The target was an RNA-binding protein from Bacillota, with the sequence: MVGMLAAAKAGHDKDTLYIIIEETDEYVWLTDGKYRPVAKPKKKNKKHIQIWKKENEALKELRQKLEAKESVRDEEIKRTIKLIKSSQVEE

The starting binder was a nanobody, numbered sequentially along its chain: QLQLVESGGGLVQAGGSMRLSCAASGTSDYIPNGWHRQAPGKQRELVAKIIDDETDYDDSVKGRFTISRDNTKNTVYLQMNSLKVEDTAVYYCAARSTGDYYGYYWGQGTQVTVSS

A model of the two together, with the target as the first chain:
């Protein structure tokens, strides 16, 4: 699930978009590069998130870097989420 | 300057036990949190990782290996029990950044050899 887009199902951050940067059997660690930067990701149980299957080139590039254990900065995370939101308005 | 100090490798008989350790020292924005291994002719693979006390293991080592941390020493450990010949590999410590980027720093590797 690393490099996938996710939204919180409930709670104070319901519908906030994140990128998954780490995963264990039951939990994921979420970042938006802003309120939850890569240094302080949000831990959530997998049952409390909704996976989004949307793609764009920025997300594909970011996922490749995460899968290859390459460095990823908060600015790249923020930009990727921003582009996903913009592309969903245009079809 | 980040230094990862790996220790604990060597030769062991099948069925035996071994403990690896990896400590970050010096000026460091990195937290050791995992072990990977590379056997001859194979790709490097995850063995175990620990994130905020959550652990994850490769299926081939579940029930035999235990990963743990000592946060006061910034050290990660891998306790390896019931060792098998197929566990023979170079074991690499992985340390995760704590700064404004997400990335990993790798140890130099330590050889573990399990003889039958």
């Amino acid at each position: 699930m690393v490099g996938m887009l996710a939204a919180a199902k409930a709670g104070h951050d319901k519908d906030t978009l994140y990128i998954i940067i780490e995963e264990t059997d039951e939990y994921v660690w979420l970042t938006d590069g802003k309120y939850r930067p890569v240094a302080k990701p949000k831990k959530k149980n997998k049952k409390h998130i909704q996976i989004w299957k949307k793609e764009n080139e920025a997300l594909k590039e970011l996922r490749q870097k995460l899968e290859a254990k390459e460095s990823v900065r908060d600015e790249e995370i923020k930009r990727t989420i921003k582009l996903i939101k913009s592309s969903q308005v245009e079809e | 300057q980040l230094q990862l100090v790996e220790s604990g490798g060597g030769l062991v008989q099948a069925g035996g036990s071994m403990r690896l350790s990896c400590a970050a020292s010096g000026t460091s924005d990195y937290i050791p949190n995992g072990w990977h291994r590379q056997a001859p002719g194979k790709q490097r693979e995850l063995v175990a990782k620990i994130i905020d006390d959550e652990t994850d293991y490769d299926d081939s080592v579940k029930g035999r290996f235990t990963i743990s941390r000592d946060n006061t020493k910034n050290t990660v450990y891998l306790q390896m029990n019931s060792l098998k010949v197929e566990d023979t590999a170079v074991y690499y410590c992985a340390a995760r950044s704590t700064g404004d980027y997400y990335g990993y720093y790798w140890g130099q590797g330590t050889q573990v050899t399990v003889s039958s």

All structures and outcomes described here were predicted by computation, and none was measured in an experiment.

## Variant 1

The binder first received Asp52Thr + Thr98Val, in its CDR2 and CDR3 loops respectively. The starting sequence could not be placed reliably on the target, so neither original residue had known partners. Predicted affinity decreased relative to this parent sequence. The variant's placement was also uncertain, leaving the loss unexplained, and both mutations were discarded.

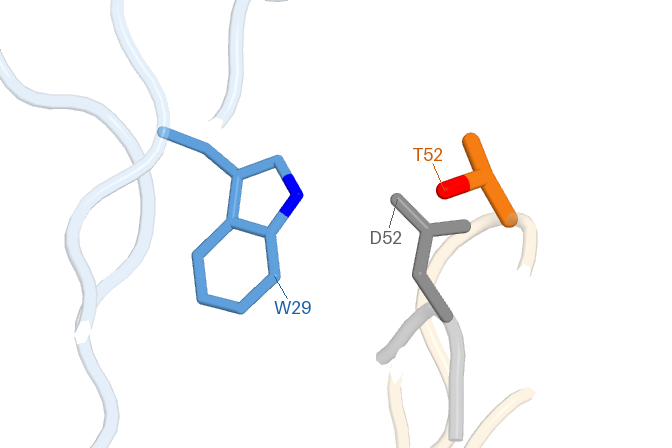
Asp52Thr is shown with target Trp29, with the old side chain gray, the new one orange and the target blue. These views use one predicted model apiece and draw its polar contacts as dashes; the text counts only contacts that most of the models share.

## Variant 2

Ile51Arg + Thr55Asn put a positive charge and an amide at two CDR2 positions whose contacts were undefined. The predicted affinity was compromised. No dependable binding geometry emerged to show which mutation was responsible, and the starting sequence was retained.

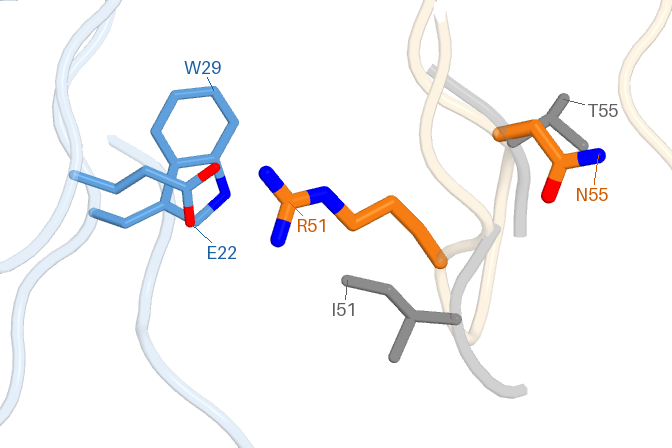
Ile51Arg + Thr55Asn appears with target Glu22 and Trp29, the old binder overlaid on the new pose.

## Variant 3

Lys49Met + Tyr102Asp removed a positive charge from CDR2 and replaced a CDR3 ring with an acid, again at positions without assigned partners. The predictions suggested that this would render the binder less potent at binding the target. The complex remained too uncertain to interpret, and neither mutation was kept.

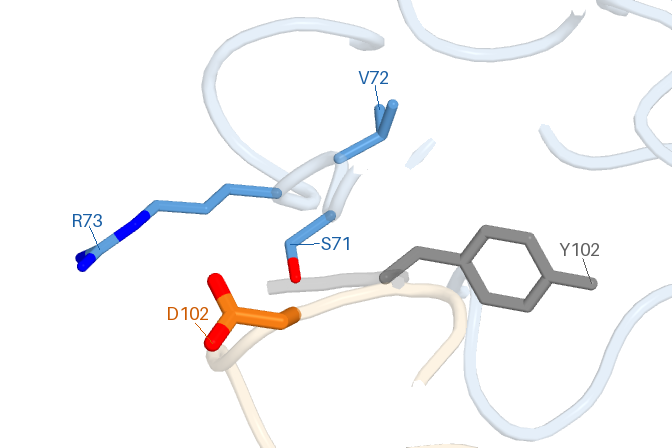
Tyr102Asp appears with target Ser71, Val72 and Arg73, the old binder overlaid on the new pose.

## Variant 4

Glu54Asp + Asp56Arg + Gly103Ser shortened one CDR2 acid, reversed the charge of another and added a small side chain in CDR3. None of the old residues had established contacts. Predicted affinity increased relative to the parent sequence, and the binder now adopted a well-defined position.

Binder Asp54 lay against target Thr24, Tyr27 and Trp29 and formed a salt bridge with target Lys43. Binder Arg56 paired with target Glu23 and rested against Thr24 and Asp25, although it also approached the like charge of target Lys46. Binder Ser103 met target Ser71. Arginine plausibly suited this acidic stretch better than aspartate had, but the three contributions could not be separated. This variant became the parent sequence.

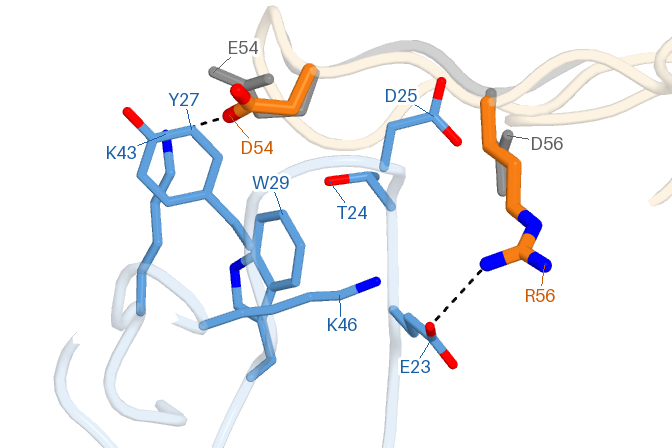
Glu54Asp + Asp56Arg is shown with target Glu23, Thr24, Asp25, Tyr27, Trp29, Lys43 and Lys46.

## Variant 5

The next mutations were Thr55Ser + Arg96Leu + Tyr102Phe. Binder Thr55 had shared a backbone hydrogen bond with target Asp25, and binder Arg96 a salt bridge with target Glu22. Binder Tyr102 had nestled among target Ile21, Leu66, Lys69 and Val72, bonding backbone to backbone with the last.

Modelled affinity was compromised, and the variant, which lacked a reliable placement, was dropped. Leucine cannot form a salt bridge, making position 96 a reasonable suspect, though the two conservative mutations may also have mattered.

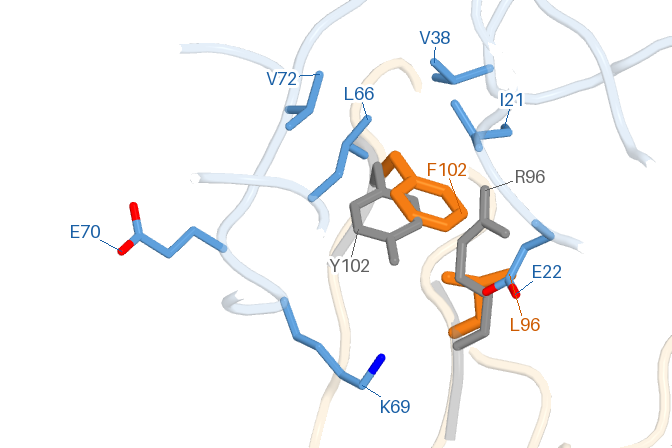
Arg96Leu + Tyr102Phe is shown with target residues including Ile21, Glu22, Leu66 and Val72.

## Variant 6

Arg56Asp + Tyr101Gly + Ser103Val altered binder residues that had contacted the target at Glu23 through Asp25, at Arg73 and at Ser71, respectively. The combination was expected to make binding less potent than that of the parent sequence, which was retained. The new contacts were uncertain, but an aspartate facing target Glu23 and Asp25 would probably turn attraction into repulsion.

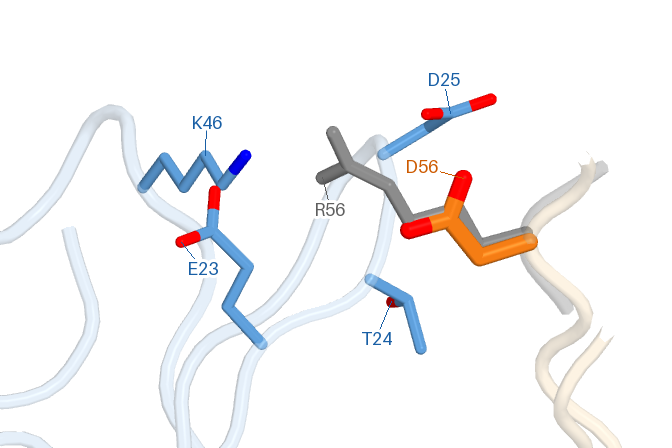
Arg56Asp is drawn with target Glu23, Thr24, Asp25 and Lys46.

## Variant 7

Ile51Leu + Arg56Asp + Ser97Gly combined the same charge reversal with different mutations. Binder Ile51 had fitted against target Glu22, Thr24 and Trp29, whereas binder Ser97 had no consistent partner. Computed affinity decreased, and the variant was set aside without a credible pose. Losing the salt bridge to target Glu23 was again a possible cause, as were altered packing and a more flexible CDR3.

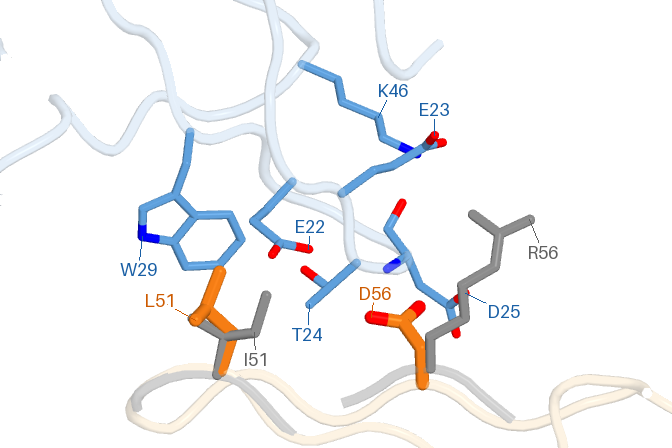
Ile51Leu + Arg56Asp is overlaid on the parent's pose, with target Glu22 through Asp25, Trp29 and Lys46.

## Variant 8

Ile51Met + Thr55Leu replaced two beta-branched binder residues, one touching target Glu22, Thr24 and Trp29, the other bonded to the backbone of target Asp25. Predicted affinity was impaired, so the parent sequence stood. No contacts could be assigned with confidence. Beta-branched side chains favor an extended backbone, and their removal may have loosened the pairing of CDR2 with the target.

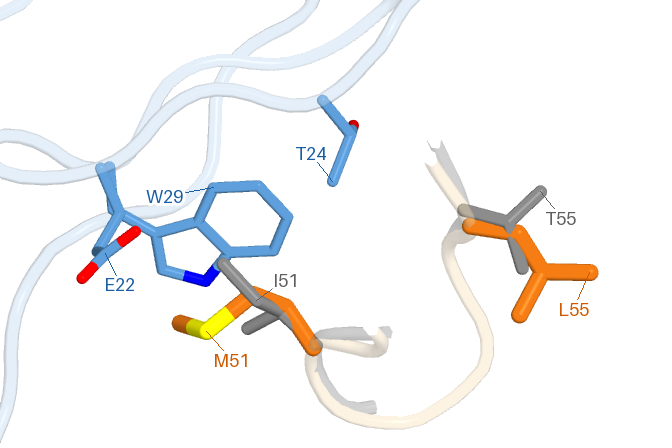
Ile51Met + Thr55Leu is shown with target Glu22, Thr24 and Trp29.

## Variant 9

Ile51Asn + Tyr101Leu + Tyr104Arg changed the same isoleucine and two CDR3 rings. Binder Tyr101 had leaned on target Arg73, while binder Tyr104 had touched target Glu22 and Lys69 and hydrogen-bonded to the former. These mutations were predicted to leave the binder less potent and were not kept. The resulting geometry was unclear, although a loss of nonpolar and aromatic packing offered a plausible explanation.

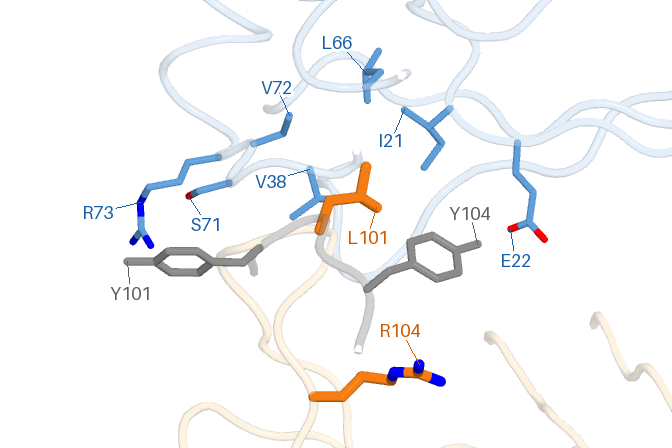
Tyr101Leu + Tyr104Arg appears with target residues including Glu22, Ser71, Val72 and Arg73.

## Variant 10

In Arg56Asp + Asp100Tyr + Tyr101Gly, the binder gave up its partners for target Glu23 and Arg73, along with an aspartate that had only grazed target Val38, Arg73 and Asp74. Predicted affinity fell below that of the parent sequence, which remained in place. The binding mode was unresolved. Arg56Asp had now accompanied a loss in three combinations, suggesting that an acid was unsuitable there, though it was never tested alone.

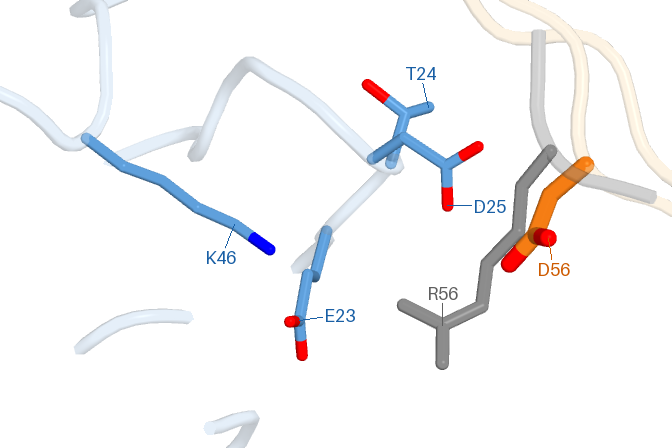
Target Glu23, Thr24, Asp25 and Lys46 are shown around the binder's Arg56Asp mutation.

## Variant 11

Tyr102Pro + Ser103Arg replaced the binder's ring beside target Ile21, Leu66, Lys69 and Val72 and its serine beside target Ser71. Computed affinity was compromised, and the pair was discarded. No trustworthy pose was obtained. Proline lacks both the aromatic ring and a backbone amide hydrogen, so it may have disturbed the packing as well as the backbone bond to target Val72.

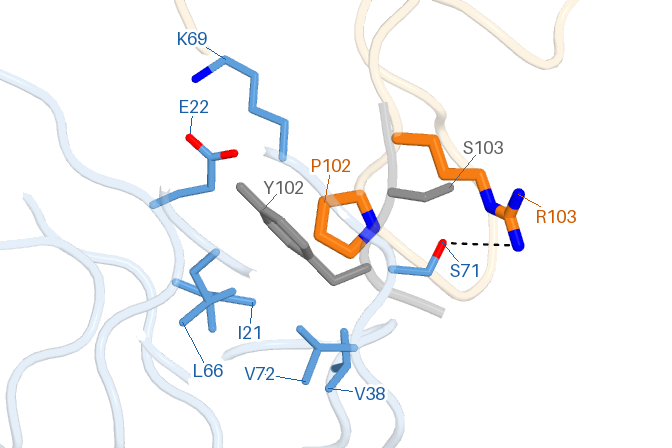
Tyr102Pro + Ser103Arg is drawn with target residues including Ile21, Leu66, Lys69, Ser71 and Val72.

## Variant 12

Asp54Lys + Arg96Thr + Ser103Arg changed the binder's salt-bridge partners for target Lys43 and Glu22, together with its contact to target Ser71. The mutations were predicted to render binding far less potent and were not carried forward. Although the variant could not be positioned reliably, the large loss was consistent with breaking both bridges and placing a lysine opposite target Lys43.

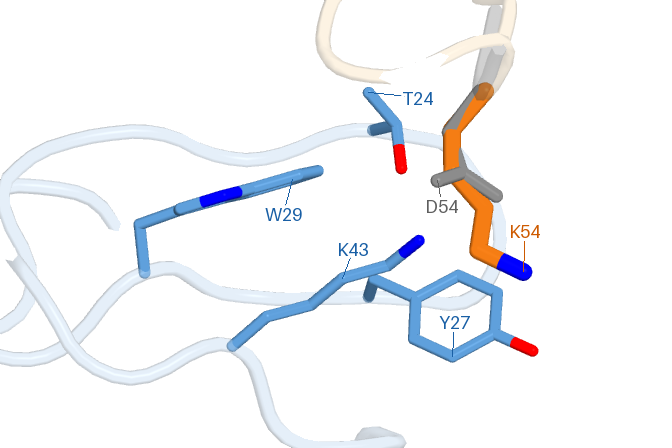
Asp54Lys is overlaid on the parent's pose, with target Thr24, Tyr27, Trp29 and Lys43.

## Variant 13

Asp54Glu + Tyr102Pro lengthened the binder acid paired with target Lys43 and replaced the ring lying against target Ile21 and Leu66. Modelled affinity decreased sharply relative to the parent sequence, which was kept. The new interface was indeterminate. Proline was again a likely liability, and glutamate, despite preserving the charge, may have fitted poorly beside target Tyr27 and Trp29.

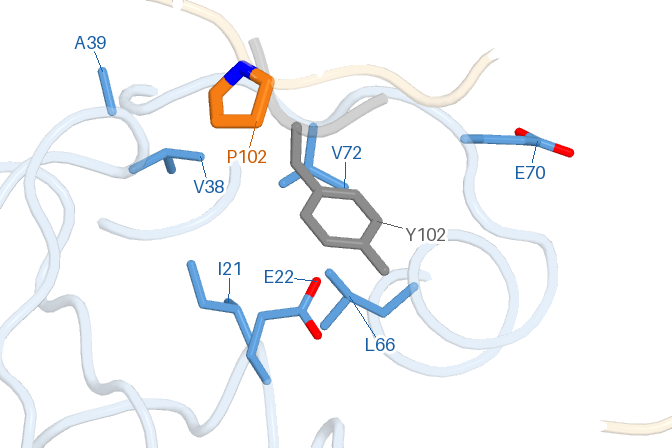
Tyr102Pro is shown with target residues including Ile21, Leu66 and Val72.

## Variant 14

Tyr102Arg + Tyr104Asn exchanged two binder rings for polar side chains. Between them, the tyrosines had covered target Ile21, Glu22, Leu66, Lys69 and Val72. Expected affinity was impaired, and the variant was dropped. It had no well-supported placement, but neither replacement seemed likely to reproduce the broad, flat surface that tyrosine had offered this partly hydrophobic patch.

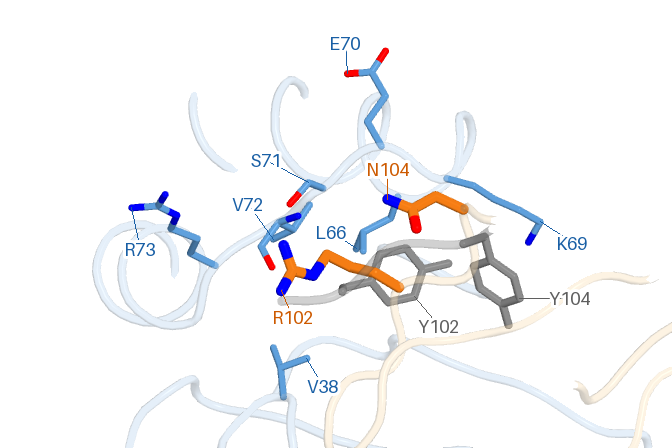
Tyr102Arg + Tyr104Asn is overlaid on the parent's pose, with target residues including Leu66, Lys69 and Val72.

## Variant 15

Ile51Leu + Asp100Tyr + Ser103Gly reshaped the binder side chain against target Glu22, Thr24 and Trp29, enlarged a marginal contact residue and removed the side chain next to target Ser71. The binder was predicted to become less potent, so the parent sequence was unchanged. With the complex poorly defined, no contact explained the result.

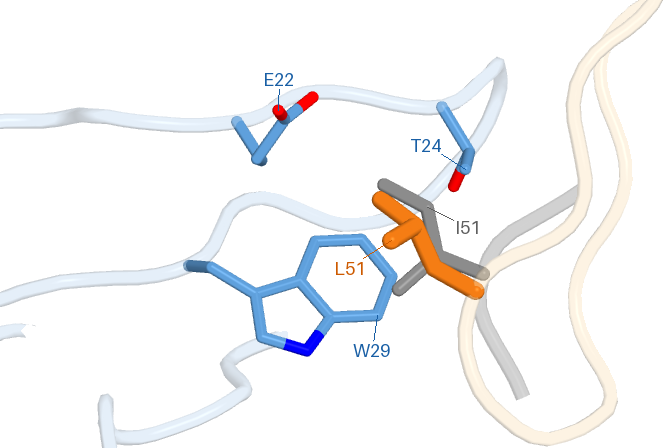
Ile51Leu is drawn with target Glu22, Thr24 and Trp29.

## Variant 16

Lys49Asn + Asp54Gln replaced two charged CDR2 residues with neutral amides. Binder Lys49 had formed a salt bridge with target Glu22 and a hydrogen bond to the backbone of target Glu23, while binder Asp54 had paired with target Lys43. Predicted affinity increased greatly, and this variant became the parent sequence.

Binder Asn49 preserved the bond to the Glu23 backbone, and binder Gln54 lay against target Thr24, Tyr27, Trp29 and Lys43. Nearby, binder Asp52 gained packing and a hydrogen bond with target Trp29, and binder Arg56 no longer sat close to target Lys46. A better overall fit of CDR2 may therefore have outweighed the lost salt bridges, although neither mutation could be credited alone.

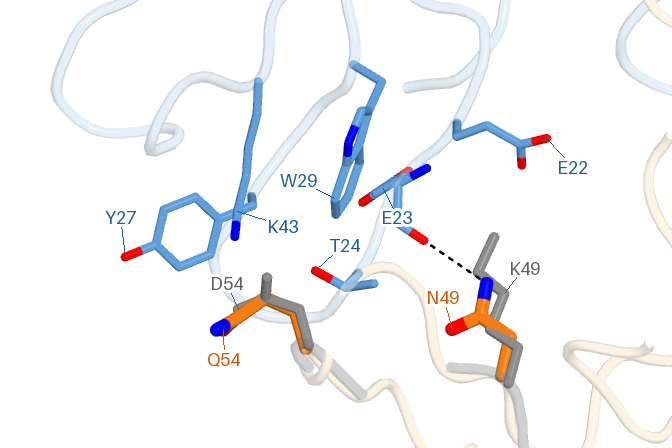
Lys49Asn + Asp54Gln is shown with target Glu22, Glu23, Thr24, Tyr27, Trp29 and Lys43.

## Variant 17

Gly99Tyr + Tyr102Asp + Ser103Asp lay entirely in CDR3. Binder Gly99 and Ser103 had only brushed target Ala39 and Ser71, respectively, whereas binder Tyr102 had occupied its usual patch, hydrogen-bonded to the backbones of target Leu66 and Val72. Computed affinity was severely compromised, and the mutations were discarded. No convincing pose remained. Placing a short acid against hydrophobic target side chains probably contributed, and the bulk added at position 99 may also have distorted the loop.

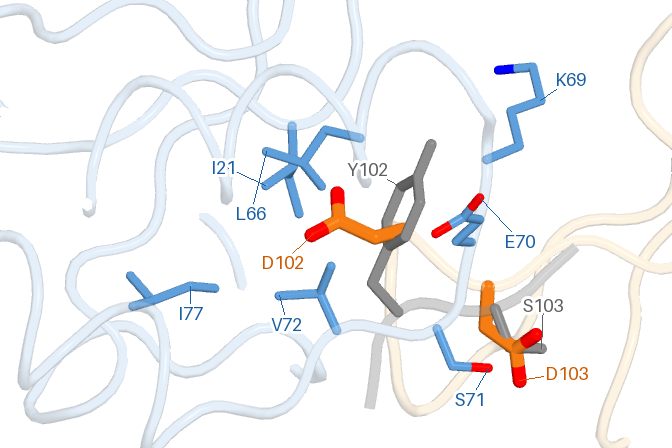
Tyr102Asp + Ser103Asp is overlaid on the parent's pose, with target residues including Ile21, Leu66, Ser71 and Val72.

## Variant 18

Gln54Asp + Ser97Tyr returned an acid to the binder position facing target Thr24, Tyr27, Trp29 and Lys43, and enlarged a serine that had no lasting target contact. The pair was predicted to render the binder more potent than the parent sequence, and both mutations were carried forward.

Binder Asp54 regained its salt bridge with target Lys43 and still touched Thr24 and Tyr27, but both it and binder Asp52 lost contact with target Trp29. Binder Ser103 gained a hydrogen bond to target Ser71. The new Tyr97 did not consistently touch the target, so any benefit from it was probably indirect, perhaps through the shape of CDR3. Either mutation, or both, could have produced the gain.

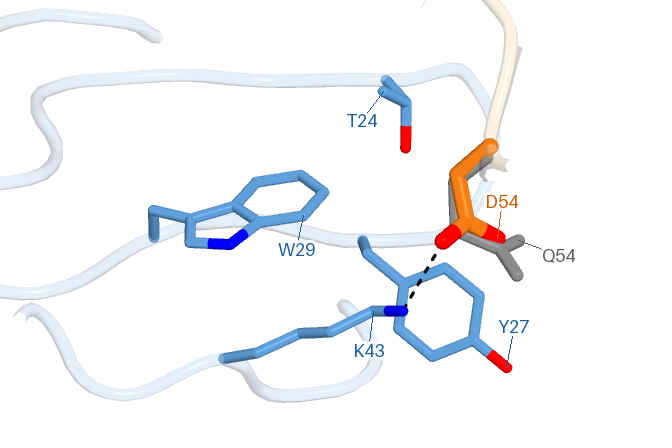
Gln54Asp appears with target Thr24, Tyr27, Trp29 and Lys43.

## Variant 19

Ile51Phe + Arg56Tyr + Tyr101Met altered the binder's isoleucine against target Glu22, Thr24 and Trp29, its arginine paired with target Glu23 and its tyrosine on target Arg73. Predicted affinity decreased markedly relative to the parent sequence, which was retained. The new contacts could not be established. The added rings may have crowded CDR2, and tyrosine could not supply the charge of arginine.

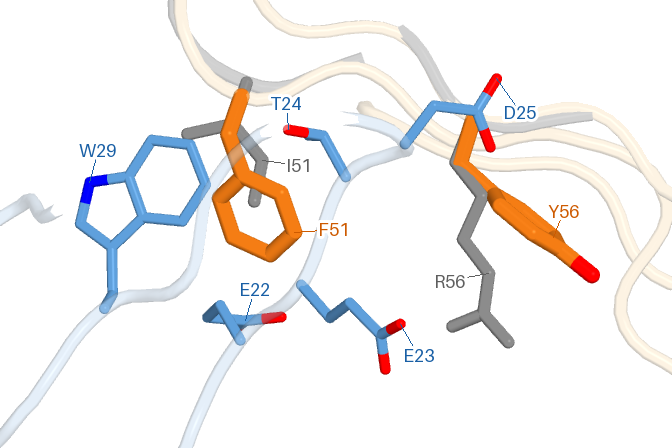
Ile51Phe + Arg56Tyr is overlaid on the parent's pose, with target Glu22 through Asp25 and Trp29.

## The resulting design

Variant 18 was the best design overall, with a confidently modelled interface and a predicted affinity far above that of the starting nanobody. It carried Lys49Asn + Glu54Asp + Asp56Arg + Ser97Tyr + Gly103Ser.

Its sequence was: QLQLVESGGGLVQAGGSMRLSCAASGTSDYIPNGWHRQAPGKQRELVANIIDDDTRYDDSVKGRFTISRDNTKNTVYLQMNSLKVEDTAVYYCAARYTGDYYSYYWGQGTQVTVSS

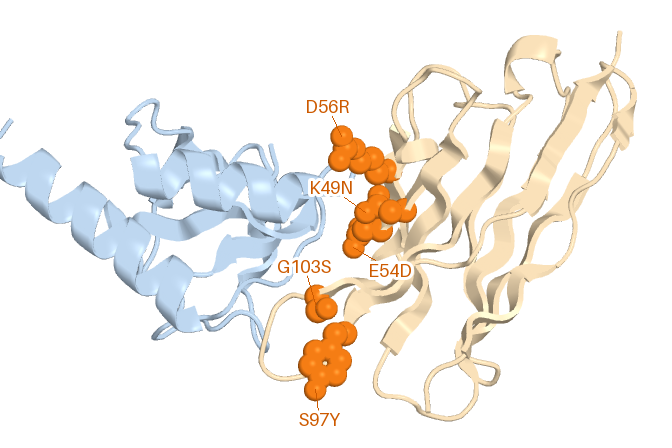
The whole final complex is shown with the target pale blue, the binder pale orange and the side chains that differ from the start as orange spheres.

In CDR2, the predictions favored a surface complementary to the target's acidic stretch from Glu22 to Asp25. Binder Asn49 and Thr55 bonded to the target backbone, Ile51 supplied compact, branched packing, and Arg56 offered a positive charge to target Glu23. Binder position 54 accepted aspartate or glutamine opposite target Lys43, so a salt bridge there appeared optional.

In CDR3, the predictions favored binder Arg96 and Tyr104 against target Glu22, binder Tyr101 on target Arg73, and a small hydroxyl side chain at position 103 for target Ser71. Binder Tyr102 covered target Ile21, Leu66, Lys69 and Val72, and the framework residue Trp106 also rested on that lysine.

The predictions disfavored combinations that placed an acid at binder position 56, put lysine or glutamate at 54, or replaced Ile51, Thr55, Arg96, Ser103 or any of the contacting tyrosines. Because every variant carried several mutations, these preferences were inferred from combinations and were not established for any single residue.